The binder covers a largely acidic face of a bacterial IclR-ED domain-containing protein, where helices and loops rich in aspartate and glutamate border a hydrophobic patch on the strands.

Target sequence: MKLSYIEDLIDDHGQITLGYMSPVGCVAIANDESNSLAMLKQRPGESLQQLLERLDCAIASAVEDGEYLDEINPH

Starting antibody Fv: VH: EVHLQQSGPELVKPGASVKMSCKTSGYLFNIYFVHWMKQSHGKSLEWIGGIYELIGEATYNQKFKVRATLTVGRSSSTAYMDLRSLTSEDSAVYYCVRRESRGRQVRSVWGAGTTVTVSS VL: DIVLTQSPGSLTVSLGQRATISCRASESKGRYADLRRHWYQQKPGQSPKLLIYRASRLQFGIPARFNGSGSGTDFALTINPVEADDVATYFCQQSNNFQMTFGGGTKLEIK

Here is the predicted structure of the unmutated complex.
């Protein structure tokens, strides 16, 4: 399992928050020092490893393409 | 629609403290950053600090670190800044700013500002 | 620690002409430094308004005559053509390495 975007983010003083957040469920959230980059909600049947791999891809989308995934907030 | 409602103007004496508020409406879940900016009349903006609402973690400009405290209210969707030991140099407009990123859109939502006047 | 030097301090142009505002950062640190460069417009009595984020991305609802460019330490905001509604002060901003700093501002006026 290679989490290169997560590694780069943490090396750049970013953060990953992984855990249960009522009432949403299990979430994986990435931020840099001042902005959220990705906000994912664990899918039914998704393992923790799969969720982290999907977060790595979501960070890649944010930094490379300017596409910010947010599965947690309404809209 | 996201709106930031900032507390009203403050007139205080040197040495006093002020606690100003920034209430967000239009959200169900408070997981974004709130940043605080100072703008003296006719000057540029200075960043005071920011707070990550998800975990309540604040980061400060070193210039303000010993005098400023950023907090968030639990269920009220309100961010606070407590600024202590005020001098005339602290007379300014103070803005709260919420930055949101979703899809290909970025929003930078600013409050209208809180005017602080420090006079003897 | 990152100082943004903005020039010119004021700029007077005719309607329909191009205005260019420069912003130079004292250093360009981190893999994502260019992504943390932004431009704001502020009219008297109002809070600042985001125009450009990630150095060159146009904020939703901002006219296409605003354009951001540059990388590394040198960034520019171009307004072409300049319209009467563009009279304002413009600030560049960066948010890297637990530091958020602003340029000194450029006041745009129409002659």
């Amino acid at each position: 399992m290679k989490l290169s975007y997560i590694e780069d983010l943490i090396d750049d003083h970013g953060q990953i928050t992984l855990g249960y957040m009522s009432p949403v469920g299990c979430v994986a959230i990435a931020n840099d020092e001042s902005n959220s980059l990705a906000m994912l909600k664990q899918r039914p049947g998704e393992s923790l490893q799969q969720l982290l791999e999907r977060l790595d891809c979501a960070i890649a989308s944010a930094v490379e393409d300017g596409e910010y995934l947010d599965e947690i907030n309404p809209h | 629609e996201v709106h930031l409602q900032q507390s009203g103007p403050e007139l205080v004496k040197p040495g006093a403290s002020v606690k100003m508020s920034c209430k967000t409406s239009g959200y169900l879940f408070n997981i974004y950053f709130v940043h605080w900016m100072k703008q003296s009349h006719g000057k540029s903006l200075e960043w005071i600090g920011g707070i990550y609402e998800l975990i309540g973690e604040a980061t400060y400009n070193q210039k303000f670190k010993v005098r400023a405290t950023l907090t968030v209210g639990r269920s009220s969707s309100t961010a606070y800044m407590d600024l202590r030991s005020l001098t005339s140099e602290d007379s300014a407009v103070y803005y709260c700013v919420r930055r949101e990123s979703r899809g290909r859109q970025v929003r930078s939502v600013w409050g209208a500002g809180t005017t602080v006047t420090v006079s003897s | 620690d990152i100082v943004l030097t903005q020039s010119p301090g004021s700029l007077t142009v005719s309607l329909g002409q191009r205005a260019t505002i420069s912003c130079r950062a004292s250093e360009s640190k981190g893999r994502y430094a260019d992504l943390r460069r932004h431009w704001y417009q502020q009219k008297p009595g109002q809070s600042p308004k985001l125009l450009i984020y990630r150095a060159s991305r146009l904020q939703f609802g901002i006219p296409a005559r605003f354009n951001g460019s540059g990388s590394g330490t040198d960034f520019a905001l171009t307004i072409n053509p300049v319209e009467a509604d563009d009279v304002a002060t413009y600030f560049c901003q960066q948010s890297n390495n637990f530091q958020m700093t602003f340029g000194g501002g450029t006041k745009l006026e129409i002659k």

Binder residues are marked HC (heavy chain) or LC (light chain), unmarked residues belong to the target, and numbering is sequential along each chain. All structures and effects on binding are computed rather than measured. Each round modifies the reference, the best design so far.

## Round 1

HC R102→Y is predicted to be neutral and is not retained. In CDR-H3, tyrosine rests against D70 and H75 as arginine does but gives up hydrogen bonds to the P74 and H75 backbones, suggesting these are dispensable here.

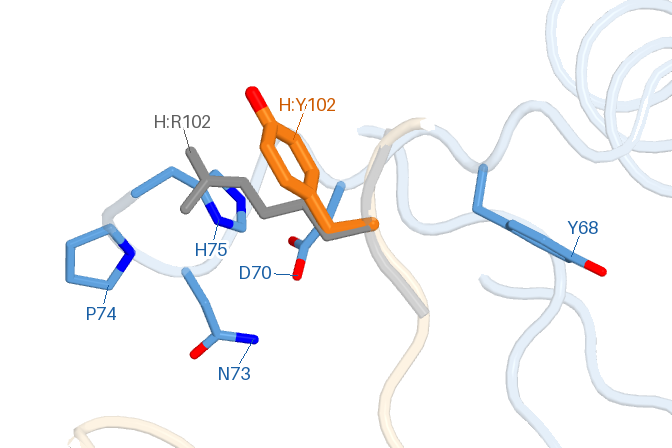
HC R102→Y near D70, P74 and H75, with the old side chain gray, the new one orange and target residues blue. In every panel, a dashed line is a polar contact in that particular model; the text goes by what most predictions agree on, which may be fewer bonds.

## Round 2

HC F33→T/HC I55→Q/HC G103→V/LC R54→I scores far below the reference. Originally, HC F33 covers the N31–N35 segment, HC I55 grazes Q15, HC G103 pairs with the Y68 backbone, and LC R54 hydrogen-bonds to A62, V63 and Y68. The variant cannot be placed reliably, so its contacts are unknown.

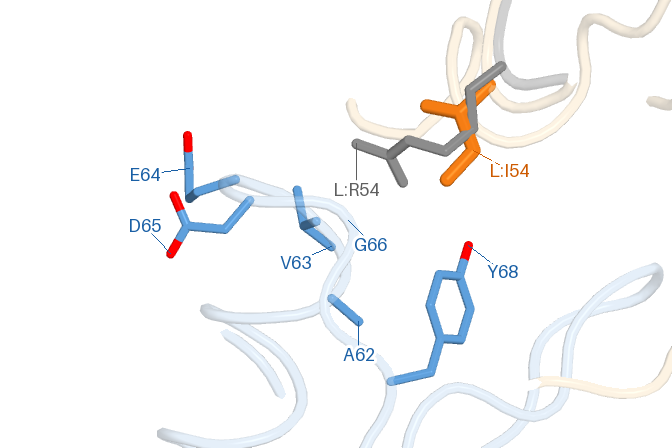
LC R54→I beside A62, V63 and Y68.

## Round 3

HC F33→Y/HC R99→Y/LC R54→T/LC S95→Q is predicted to be tolerated, leaving the reference unchanged. HC Y33 hydrogen-bonds to Q15, HC Y99 meets S34 as well as N35, and LC Q95 bonds to E33 and S34. These gains may offset losses that include the hydrogen bonds of LC R54.

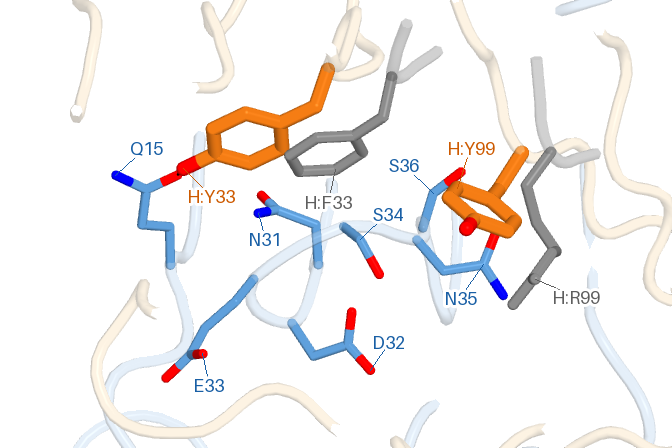
HC F33→Y/HC R99→Y near Q15, S34 and N35.

## Round 4

HC F33→L scores level with the reference and is not kept. Of this CDR-H1 position's contacts with N31, E33, S34 and N35, leucine preserves only E33. A smaller nonpolar side chain apparently suffices.

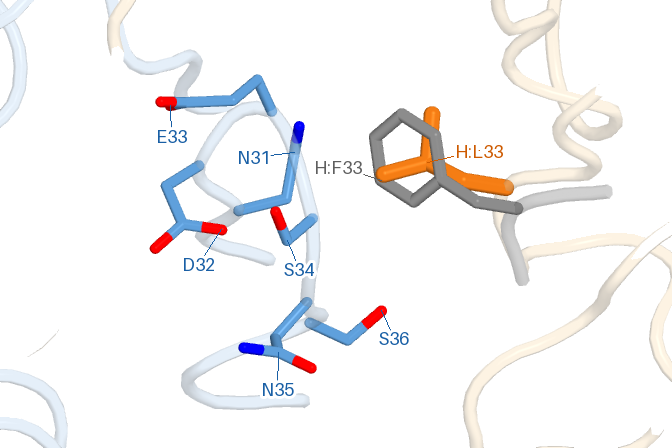
HC F33→L against the N31–S36 segment.

## Round 5

HC S101→F is expected to enhance affinity, and the variant becomes the reference. Serine in CDR-H3 contacts Y68, whereas phenylalanine also reaches N35, plausibly helping by bridging two target loops. HC L28 additionally meets N73, and HC I31 meets I29.

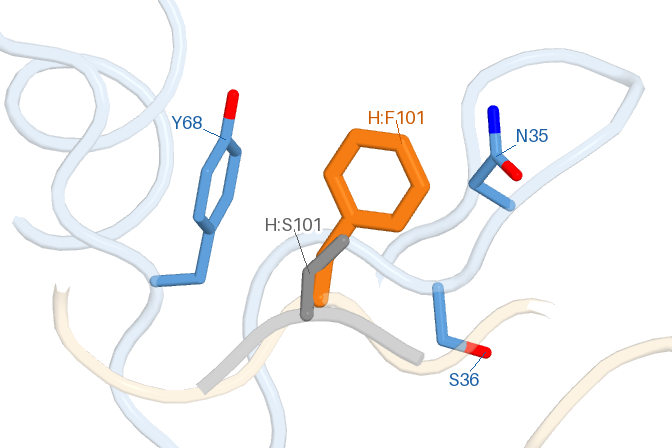
HC S101→F with N35, S36 and Y68.

## Round 6

HC L28→M/HC F29→L/HC L54→D/LC N97→S is a much poorer predicted binder. HC F29 nestles among M21, P23, V24, I72 and N73, a patch leucine only skims. HC D54 loses T17 and puts a charge against nonpolar M21, HC M28 loses N73, and LC position 97 remains peripheral. Weakened hydrophobic packing is a likely cause, though no substitution is isolated.

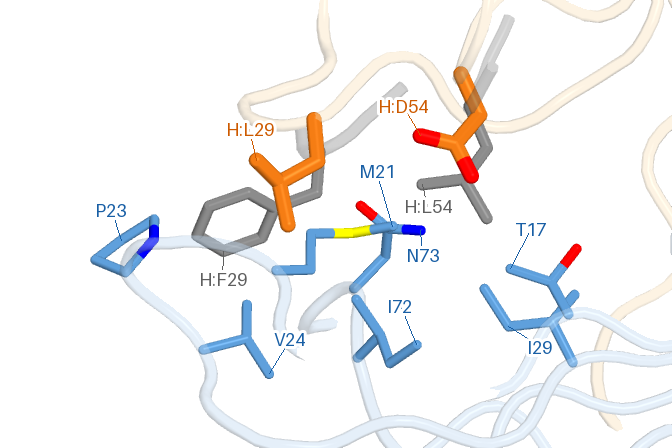
HC F29→L/HC L54→D near T17, M21, V24 and I72.

## Round 7

HC G103→N is predicted to be deleterious. The backbone hydrogen bond between this CDR-H3 position and Y68 disappears, and asparagine finds no lasting partner. Glycine may let the loop approach Y68 more easily.

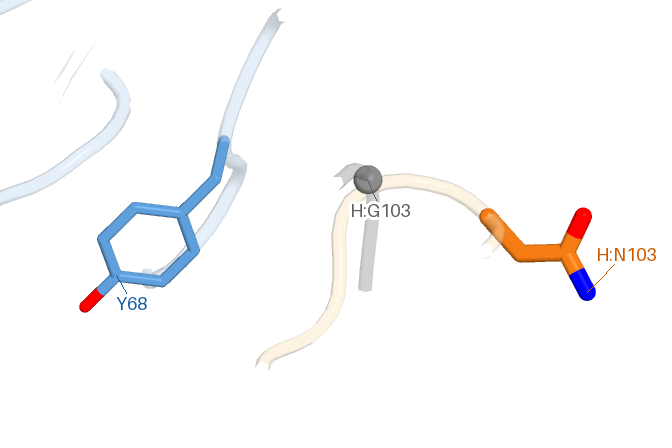
HC G103→N beside Y68.

## Round 8

HC F33→H is expected to reduce affinity. Histidine retains N31, S34 and N35 and bonds to the S34 backbone, but loses E33. Since leucine is tolerated with less contact, the added polarity may be the problem.

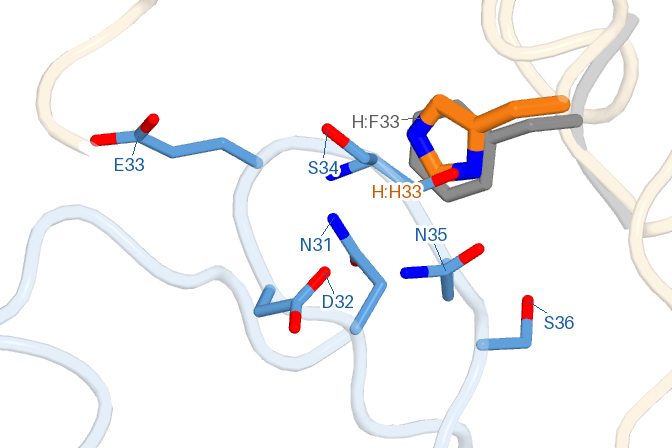
HC F33→H with N31, E33, S34 and N35.

## Round 9

HC L54→Y/HC E57→L/HC R102→T/HC G103→E is predicted to be strongly damaging. HC Y54 adds packing with I29, but the hydrogen bond from HC E57 to Q15 is lost. So are the salt bridge HC R102 makes with D70 in this reference and the pairing of HC G103 with Y68. The polar losses probably outweigh the extra packing.

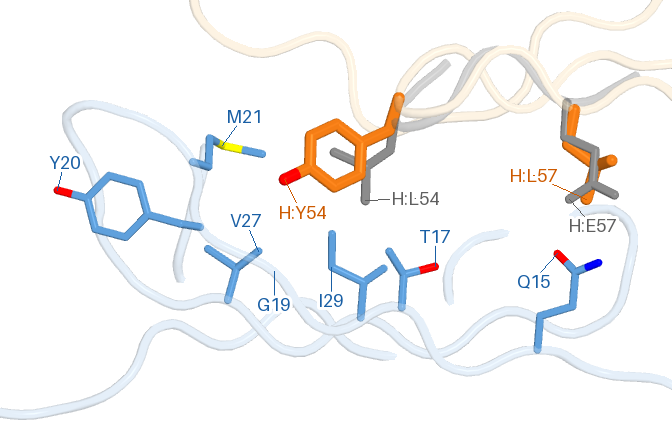
HC L54→Y/HC E57→L near Q15, T17, M21 and I29.

## Round 10

HC L28→N/HC Y52→F/HC R102→Y/LC L35→I is a far better predicted binder, and all four substitutions enter the reference. HC N28 loosens contact with N73, HC F52 stays marginal, and LC I35 keeps V63. HC Y102 trades the D70 salt bridge and N73 hydrogen bond for packing against H75, while LC R57 gains a bond to the G66 backbone. These modest shifts do not explain so large a gain, especially as HC R102→Y alone is neutral in round 1.

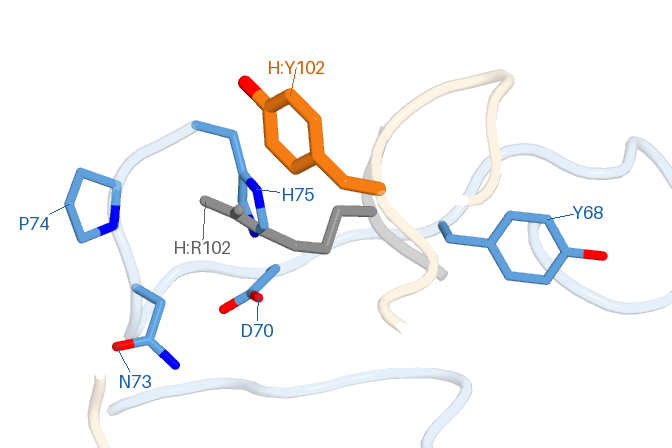
HC R102→Y among D70, N73 and H75.

## Round 11

HC F33→Q is expected to reduce affinity sharply. Glutamine replaces the ring's broad packing with a hydrogen bond to the D32 backbone, and neighboring HC F29 and HC I31 lose backbone bonds. As with histidine, a polar bond seems a poor exchange for nonpolar surface.

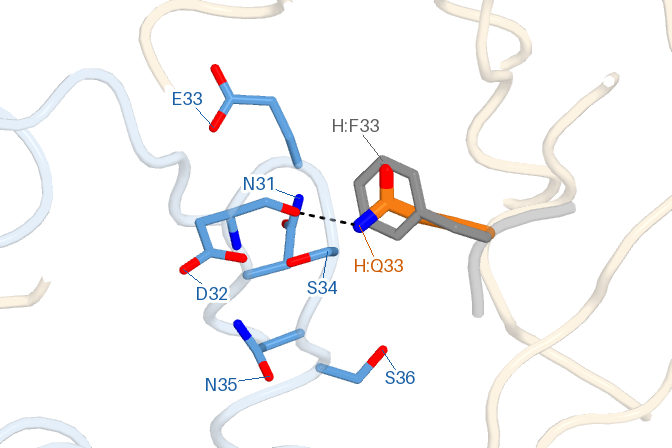
HC F33→Q beside D32, E33 and S34.

## Round 12

HC R99→Y scores far below the reference. Both side chains merely brush N35 from CDR-H3, so the contacts offer no explanation. Its tolerance in round 3 may depend on the different surrounding residues.

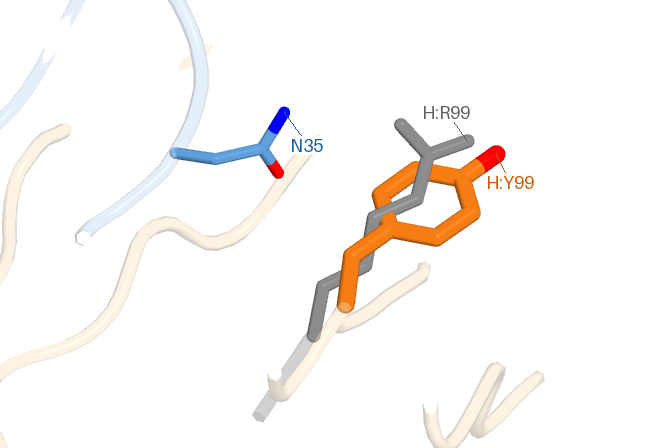
HC R99→Y next to N35.

## Round 13

HC R107→Y is predicted to be highly deleterious. This CDR-H3 position loses only a glancing contact with H75, while HC L54 shifts from M21 to I29. Removing positive charge near an acidic target could contribute, but direct contacts do not account for the size of the effect.

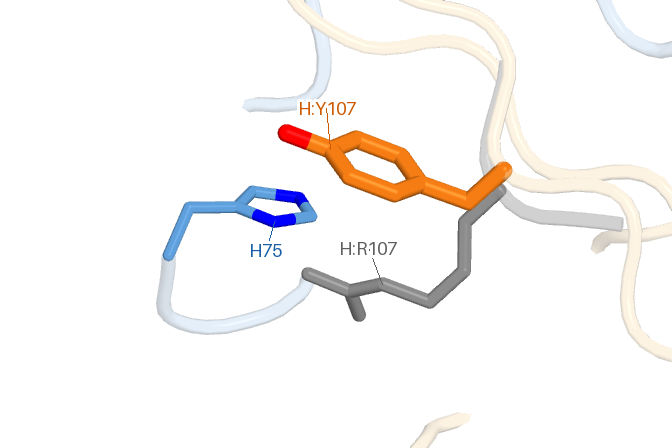
HC R107→Y near H75.

## Round 14

HC Y32→W/HC F33→Y/HC F52→L/HC Y102→K is a far poorer predicted binder. Tryptophan still lies against M39 but lacks the hydrogen bonds of HC Y32 to D70, N73 and H75. HC L52 makes no stable contact, and HC F29 loses P23 and N73. New bonds from HC Y33 to N31 and from HC K102 to the N73 and H75 backbones apparently cannot compensate.

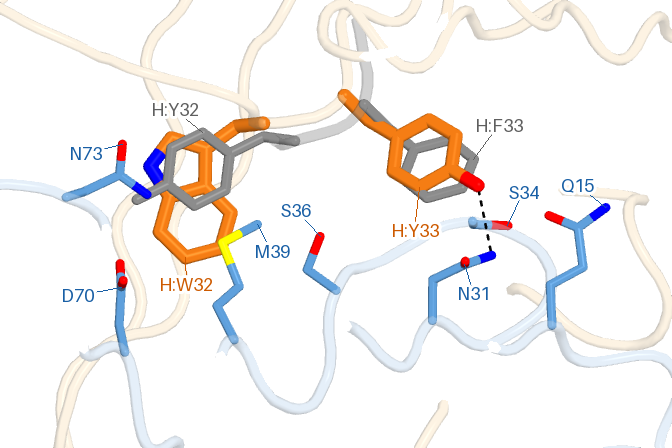
HC Y32→W/HC F33→Y with N31, M39, D70 and N73.

## Round 15

HC I31→S/LC R31→H/LC Y32→R/LC Y53→N is predicted to be severely damaging. Serine bonds to N73 but abandons isoleucine's packing with M21, I29, M39 and I72. LC H31 loses the salt bridges to D8 and E64, although LC R32 picks up E64 in place of packing with D12 and V63. Framework LC N53 loses a faint Y68 contact. Uncovering the hydrophobic patch is one plausible cost.

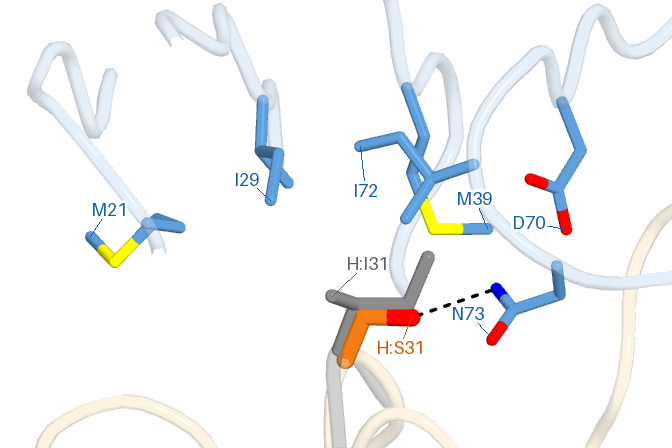
HC I31→S facing M21, I29, M39 and I72.

## Round 16

HC Y32→T/HC F101→M/HC G103→D/LC I35→D is expected to reduce affinity greatly. Threonine forfeits the bonds to D70, N73 and H75, and LC D35 leaves V63, while HC M101 retains N35 and Y68. HC D103 keeps the Y68 backbone bond but sits near like-charged E67, so repulsion may compound the lost contacts.

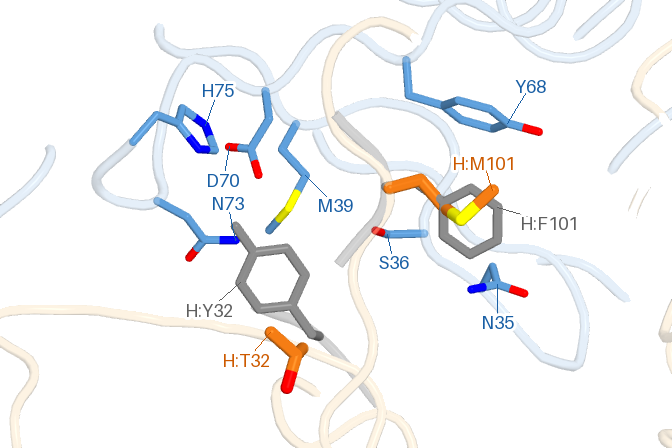
HC Y32→T/HC F101→M near N35, Y68, D70 and N73.

## Round 17

HC F52→N/HC R99→L/LC R31→H/LC R54→I scores far below the reference. HC N52 gains a hydrogen bond to N31, but HC L99 no longer grazes N35, LC H31 lacks the D8 and E64 salt bridges, and LC I54 keeps only G66, losing bonds to A62, V63 and Y68. Removing three arginines probably suits this acidic surface poorly.

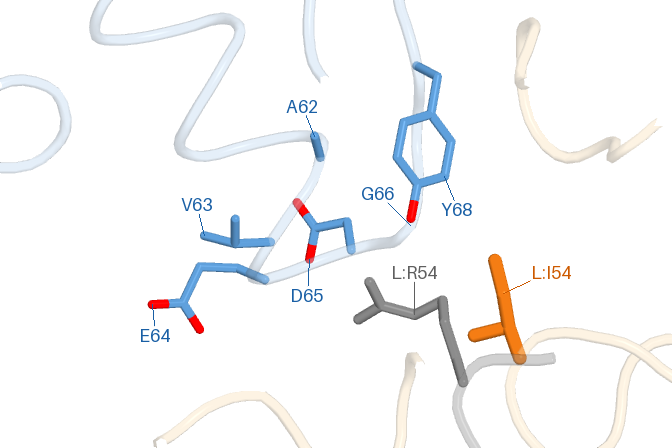
LC R54→I beside A62, V63, G66 and Y68.

## The resulting design

The best predicted binder comes from round 10 and scores far above the start, carrying HC L28→N/HC Y52→F/HC S101→F/HC R102→Y/LC L35→I.

Final sequence: VH: EVHLQQSGPELVKPGASVKMSCKTSGYNFNIYFVHWMKQSHGKSLEWIGGIFELIGEATYNQKFKVRATLTVGRSSSTAYMDLRSLTSEDSAVYYCVRREFYGRQVRSVWGAGTTVTVSS VL: DIVLTQSPGSLTVSLGQRATISCRASESKGRYADIRRHWYQQKPGQSPKLLIYRASRLQFGIPARFNGSGSGTDFALTINPVEADDVATYFCQQSNNFQMTFGGGTKLEIK

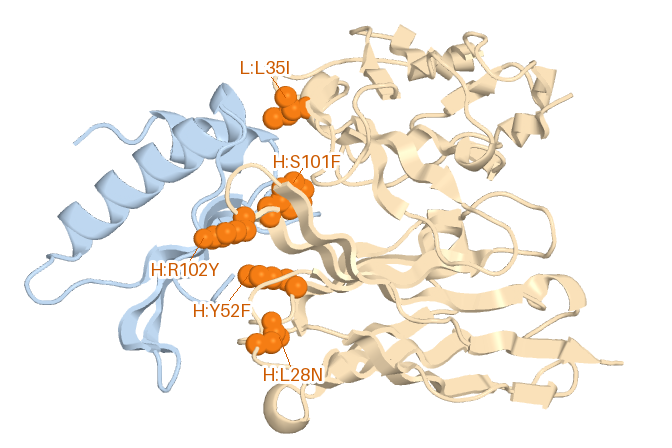
The final complex, with the target pale blue, the binder pale orange and side chains that differ from the start as orange spheres.

The predictions favor a hydrophobic center, with HC F29, HC I31 and HC L54 covering the patch around M21, and HC Y32 hydrogen-bonding to the target's C-terminal loop. HC position 33 suits phenylalanine or leucine. In CDR-H3, they favor phenylalanine at HC 101, spanning N35 and Y68, and glycine at HC 103. Around this center, LC R31, LC R36 and HC R104 pair with carboxylates, LC R54 and LC R57 bond to the target backbone, and LC Y32 and LC I35 cover V63.

Single substitutions argue against histidine or glutamine at HC 33, asparagine at HC 103, and tyrosine replacing HC R99 or HC R107 in this design, despite those arginines' sparse contacts. Combined substitutions suggest, less directly, avoiding smaller residues on the hydrophobic patch, added acidic residues and the loss of salt-bridging light-chain arginines.